# Fitting a helical minibinder to ribose 5-phosphate isomerase B

A protein surface that mixes apolar side chains with amides and charges of both signs poses a chemical problem: a binder must cover the greasy parts while compensating the polar groups for the water they lose. Ribose 5-phosphate isomerase B, from a candidate-phylum bacterium, presented such a site to a 93-residue minibinder. All structures and effects on binding described here were computed, not measured.

Target sequence: MQKVIIGSDHAGFQTKERIKKELGSEFEFVDVGTHNGDSVDYPIYAEKVGQQVAVTPGVKGVLVCGSGIGVSIAANKVNGIRAALCYNKRSAELARLHNDANVIATVGREETFDDPADVVRVFLKTDFSGEDRHARRVQQIMDIEKRN

Starting binder: GLRNFEGLSPREKRRRKYQIKISNHLDFLVALGATAQKAEARVAAMSPEERAAYEAKLAADGQSPESLVALDRALAERNIRQIEKLLEKLRAL

In silico complex, binder last:
Amino acid sequence: MQKVIIGSDHAGFQTKERIKKELGSEFEFVDVGTHNGDSVDYPIYAEKVGQQVAVTPGVKGVLVCGSGIGVSIAANKVNGIRAALCYNKRSAELARLHNDANVIATVGREETFDDPADVVRVFLKTDFSGEDRHARRVQQIMDIEKRN
Amino acid sequence: GLRNFEGLSPREKRRRKYQIKISNHLDFLVALGATAQKAEARVAAMSPEERAAYEAKLAADGQSPESLVALDRALAERNIRQIEKLLEKLRAL
């Protein structure tokens, strides 16, 4: 059973709880908040999730907010994090296959996208392909972080 | 709160940065413990048949109840080590 760090702001709270409920038999979620619908600042939770994923090999992170845009930006500010904003199953699959993303940011309130629970499931079940060209580019991403 | 950096000197900003990081590690340890407690309770409530199926599912992934406890312990220890390192940095300010 894979361990997954999950967080959300208030806009993603209900969707985060549904993800944990629907996927909880497949994955062990460690929920760093938020824990209710009260207004909170999403960068706090992006940092909490990113901080744990960055220091724990093999552990993935899930962030749920309104559009997912801001939380993906914030998570990418944490050293070691490759956060992908994914709004459908295909983008979640590619984020893993090609980019070795270790955090998924997904949509909490958008009705025109795939079900966030399905998107997260695809992300968490897809392995990095390991192809040389993709591995090289992932290292180039990390080298940018290291030198800046 | 801790995240208000207005009017702080560089030394005070470093202090606040370390304090925020420590707080995040402590919050994670609480969340990890709560998750582990729920998992223990779920396993304790299993019938012999449910327990056998659960352990077989873990074994298919190369895991055991013991290896999951070891993973939780390793995560906790890693967070404690980070807290200790950050406390040293605070003392040096």

In the starting model, binder helix 1 lay across strand and helix residues of the target, with its F28 against target I5, V30 and Q52. Binder helix 3 ran past target K3 and V55. Each variant was compared with the baseline, the best design up to that point.

## The target's N-terminus and binder helices 2 and 3

With D61E, in binder helix 2, computed binding went up. The aspartate had only grazed target M1, whereas glutamate hydrogen-bonded to its backbone, and binder K57 gained a hydrogen bond to the backbone of target S25. The extra methylene probably gave the carboxylate the reach it needed. This variant became the baseline.

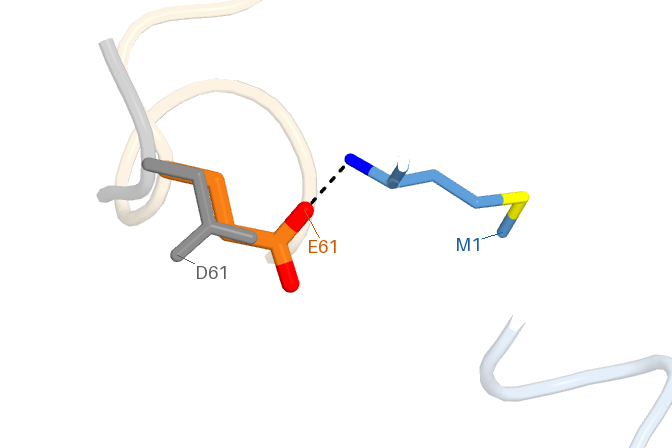
D61E beside target M1, with the old side chain in gray, the new one in orange and the target in blue. The close-ups each come from a single predicted structure, whose polar contacts are dashed; the text goes by what most predictions agree on, which may be fewer bonds.

The substitution N79P, in binder helix 3, was computed to be unfavorable. Asparagine had hydrogen-bonded to target Q52, which proline hardly reached. New packing of binder L32 on target V30 and binder R78 on target P57 apparently could not offset the lost bond and the strain that proline tends to put on a helix.

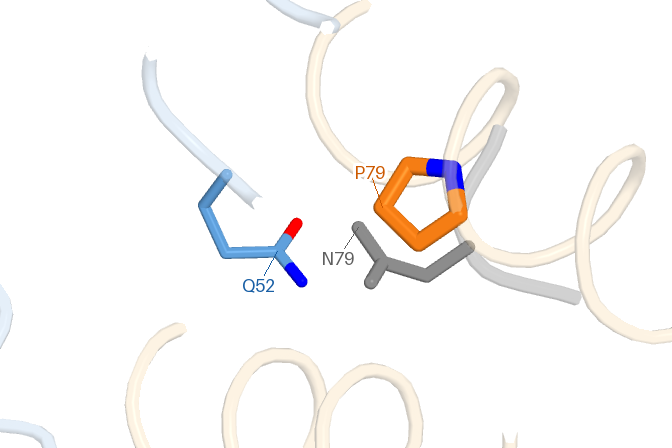
N79P and target Q52.

Computed binding went down sharply with E61R. Arginine merely brushed target Q2, and the hydrogen bonds from binder E61 to target M1 and from binder K57 to target S25 both disappeared. Length alone therefore seemed insufficient: glutamate accepts hydrogen bonds, while arginine donates them and carries the opposite charge.

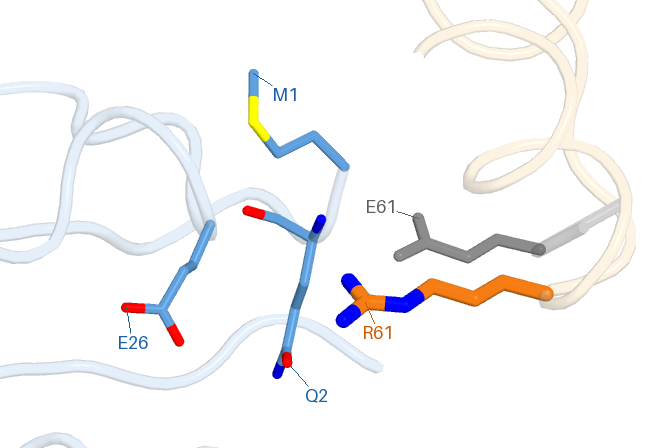
E61R with target M1, Q2 and E26.

D72P, in binder helix 3, was computed to be strongly unfavorable. The aspartate had formed a salt bridge with target K3, although it also lay near the like charge of target E28. The variant could not be placed reliably on the target, plausibly because proline both removed the charge and disturbed the helix.

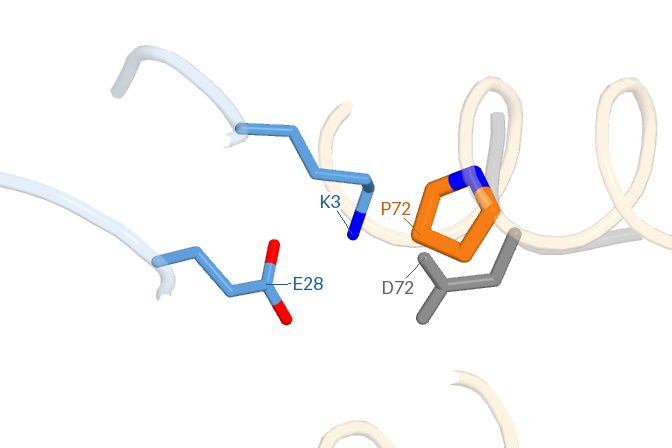
D72P laid onto the baseline pose, with target K3 and E28.

Back in binder helix 2, E61P sent computed binding far down. No dependable model of the complex emerged, so new contacts could not be read. Proline lacks the carboxylate that had reached the backbone of target M1, and it may also have distorted the helix.

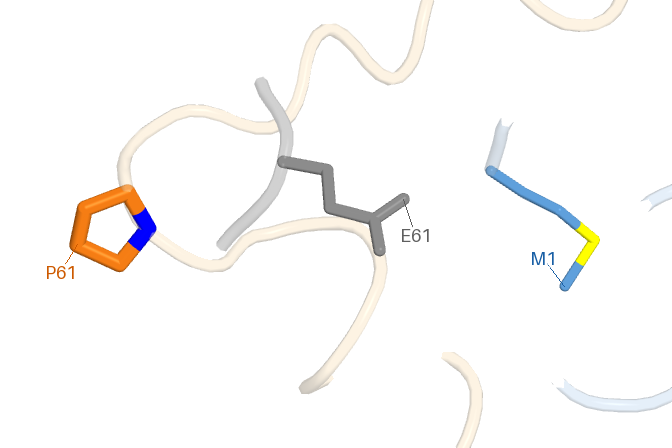
E61P superimposed on the baseline pose beside target M1.

## The apolar patch and its polar neighbors

F28W, in binder helix 1, was computed to be highly unfavorable. Tryptophan kept phenylalanine's packing against target I5, V30 and Q52 and even added a hydrogen bond to Q52, while binder Q63 lost its packing on target M1. These contacts did not explain so large a drop, though the bigger ring may have shifted how the binder sat.

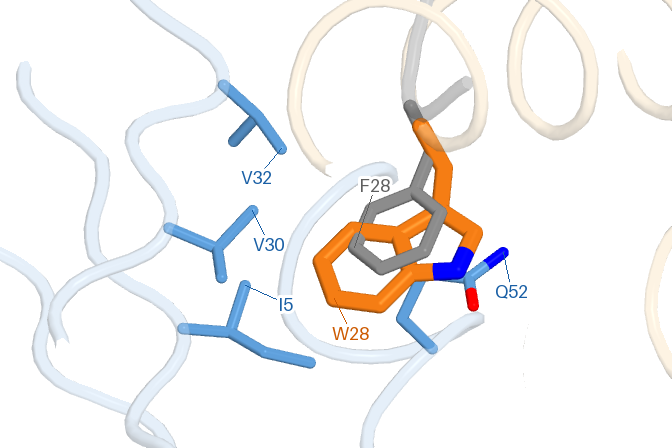
F28W among target I5, V30, V32 and Q52.

One turn along the same helix, A31I brought computed binding steeply down. Alanine had made only glancing contact with target V30 and D31, and with isoleucine the binder's position became uncertain. Light contact need not mean spare room, and a bulky, branched side chain probably did not fit here.

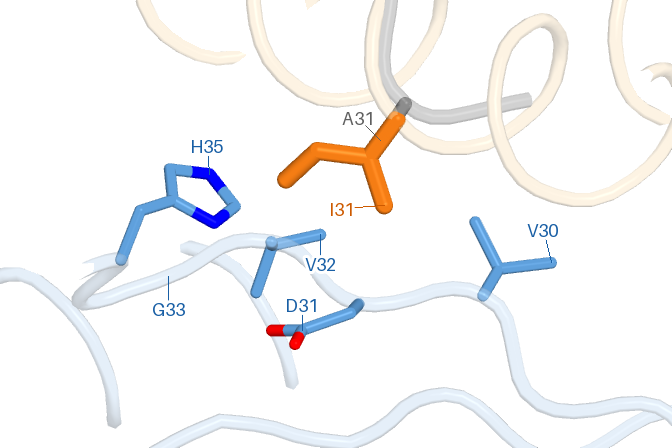
A31I laid onto the baseline pose, near target V30, D31 and V32.

The charge reversal D27K, also in binder helix 1, was computed to be very unfavorable. Aspartate had made a salt bridge with target K48. Lysine found no lasting partner and the binder adopted a different pose, consistent with an attraction having turned into a repulsion.

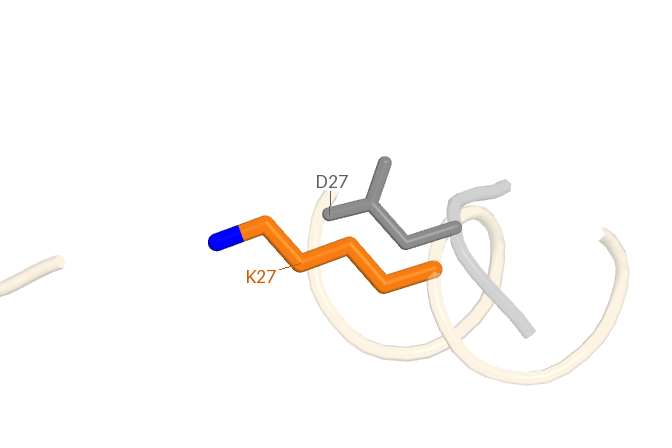
D27K, with the earlier binder laid onto the new pose and no target residue close enough to draw.

Computed binding also went far down with D72Q, in binder helix 3. The variant had no trustworthy bound arrangement. Glutamine suits helices but cannot form the salt bridge to target K3, so this result and D72P together suggested that the aspartate itself mattered, beyond any damage done by proline.

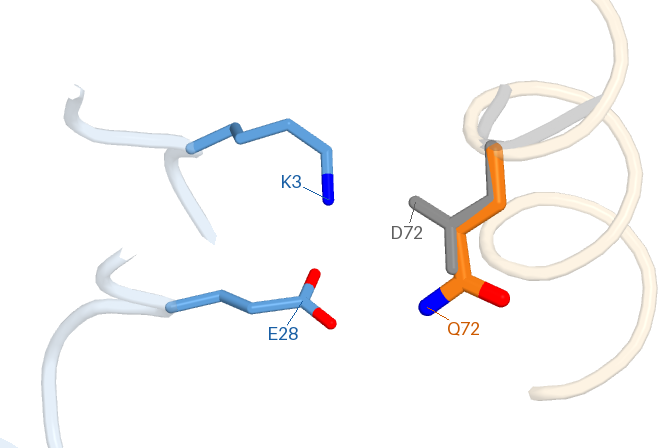
D72Q superimposed on the baseline pose, with target K3 and E28.

R78K, further along binder helix 3, left computed binding about the same. Both side chains rested against target V55, and lysine hydrogen-bonded to its backbone, as arginine did in some models. One long cation apparently stood in for the other, and the baseline kept arginine.

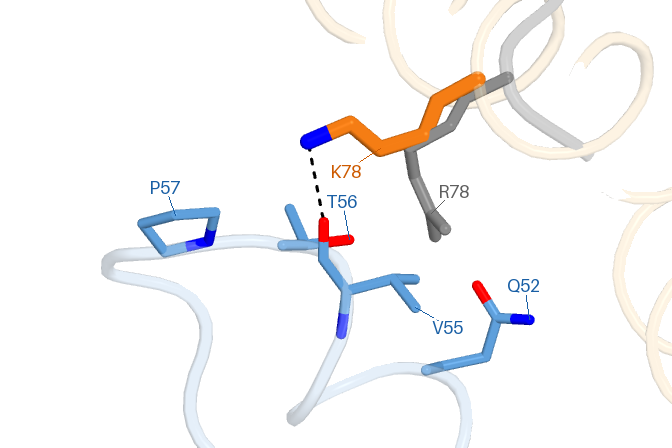
R78K with target Q52, V55, T56 and P57.

In binder helix 1, N24K was computed to be strongly unfavorable. Asparagine had hydrogen-bonded to target K48 and Q51 while packing against K48, and the variant yielded no reliable complex. Replacing a compact amide with a long cation probably broke those bonds and put like charges side by side.

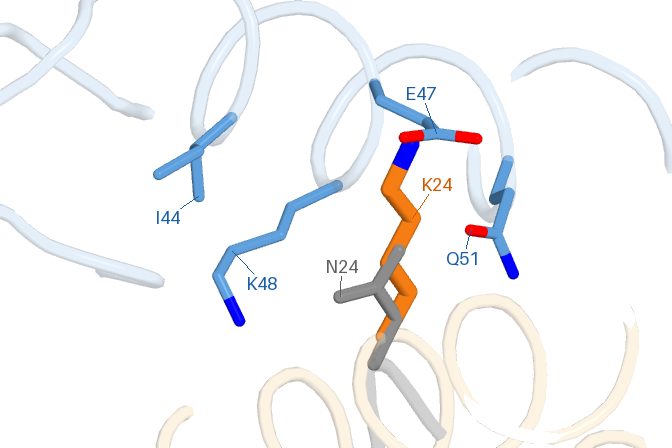
N24K laid onto the baseline pose, with target I44, E47, K48 and Q51.

## The target's strands

Computed binding went up with A39R, in binder helix 1. Alanine had scarcely reached target E28, whereas arginine lay against it and formed a salt bridge. That pairing seemed to outweigh the nearby positive charge of target K3. A39R joined D61E in the baseline.

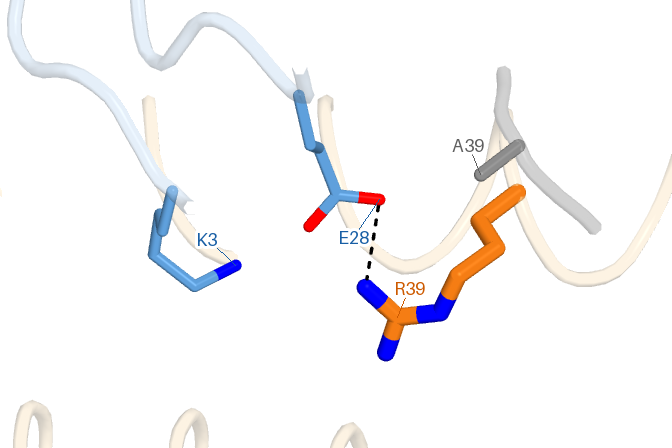
A39R with target K3 and E28.

At the same position, R39P drove computed binding far down. Proline made no persistent target contact, so the salt bridge was gone. Binder H25 and T35 also lost their packing on target Q51 and V30, respectively, while binder A31 came against target V32. Changes spread this widely suggested that helix 1 had shifted.

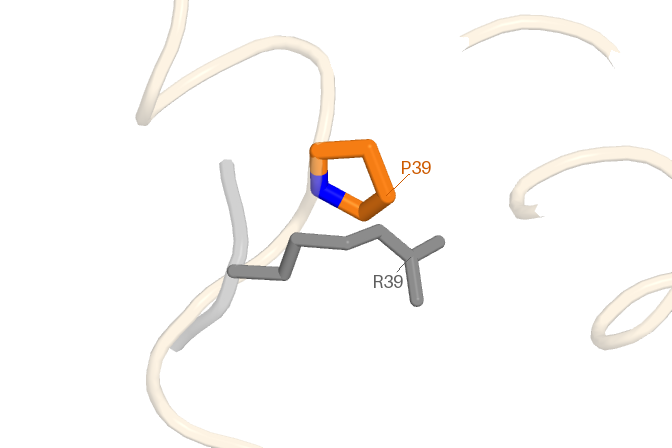
R39P, with the earlier binder laid onto the new pose and no target residue near enough to show.

F28D, in binder helix 1, was computed to be severely unfavorable. The ring that had covered target I5, V30 and Q52 gave way to a small carboxylate, and no convincing pose remained. Burying a charge against apolar side chains is costly. Taken with F28W, this implied a need for both hydrophobicity and a particular size.

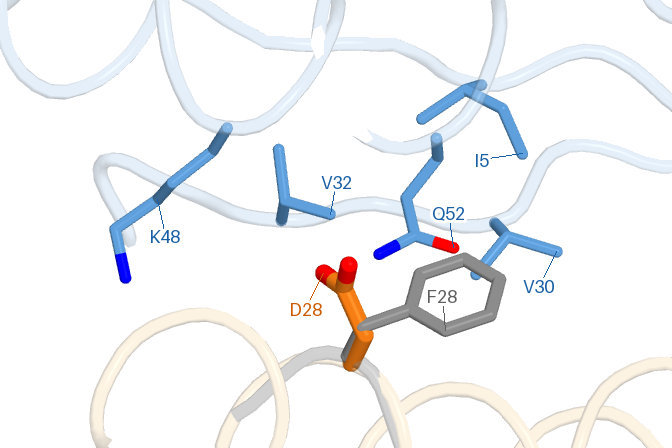
F28D laid onto the baseline pose, with target I5, V30, V32, K48 and Q52.

## The edges of the interface

R78V, in binder helix 3, was computed to be favorable. Valine kept the packing against target V55 but gave up the hydrogen bond to its backbone. Elsewhere, binder K21 and N24 gained packing on target Q51 and binder Q82 on target V55, while binder T35 lost its hydrogen bond to the backbone of target F29. A compact apolar side chain may have let the helices settle closer than arginine or lysine allowed. The substitution was carried forward.

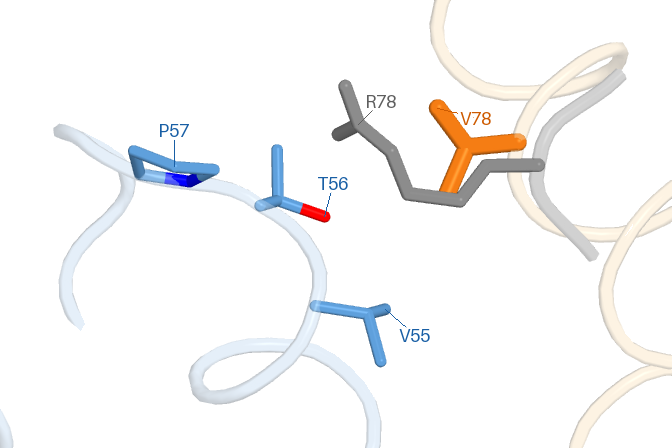
R78V beside target V55, T56 and P57.

With G33R, in binder helix 1, computed binding was essentially unchanged. Neither residue held a contact with the target, so the position probably faced solvent. The baseline retained glycine.

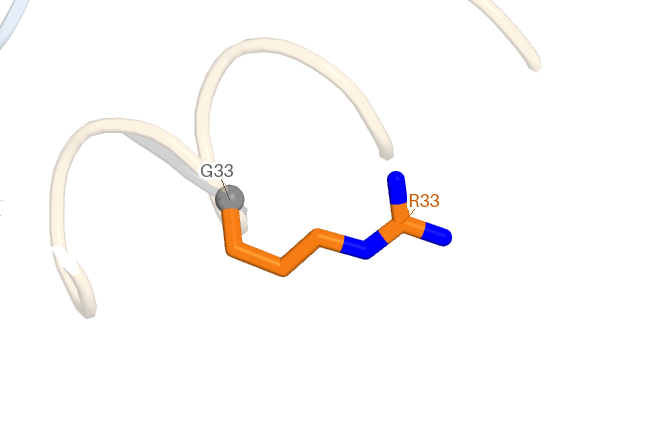
G33R, with no target residue close enough to draw.

K21R, earlier in that helix, made little difference to computed binding. Both residues leaned on target Q51 and hydrogen-bonded to it through the binder's backbone, which either could presumably do equally well. Lysine stayed.

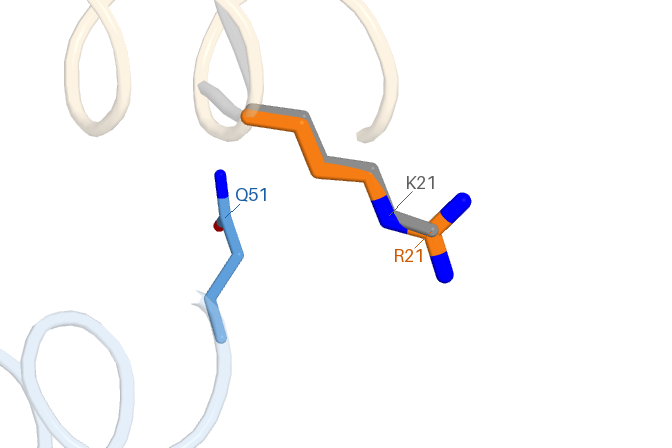
K21R and target Q51.

## What this target asked of a binder

The best design carried D61E, A39R and R78V, and its computed binding was far above that of the start, with a confidently predicted interface.

Final binder: GLRNFEGLSPREKRRRKYQIKISNHLDFLVALGATAQKREARVAAMSPEERAAYEAKLAAEGQSPESLVALDRALAEVNIRQIEKLLEKLRAL

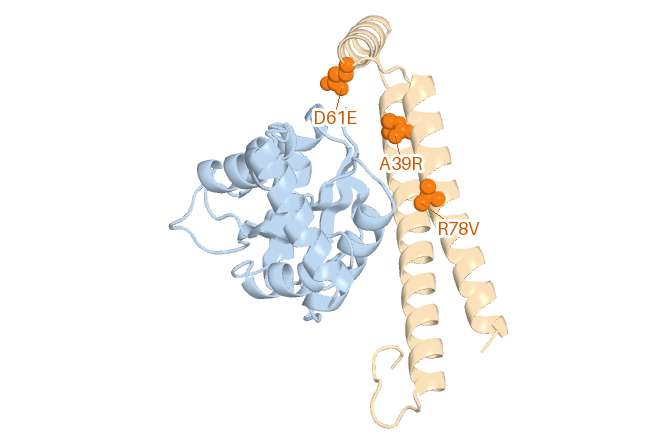
The final complex, with the target in pale blue, the binder in pale orange and the side chains that differ from the start as orange spheres.

The predictions favored phenylalanine at binder position 28, over target I5 and V30, with a small alanine nearby at 31. Around this center they favored complementary charges: binder D27 for target K48, binder D72 for target K3, and binder R39 for target E28. Asparagines at binder positions 24 and 79 supplied hydrogen bonds to the target helix bearing K48, Q51 and Q52. At the edges, the preferred binder residues were a glutamate at 61, long enough to reach the backbone of target M1, and a compact valine at 78 against target V55.

Binder positions 21 and 33 tolerated arginine without predicted gain. The predictions disfavored proline at every helical position tried, extra bulk at 28 or 31, a negative charge at 28, a positive charge at 24, 27 or 61, and loss of the carboxylate at 72.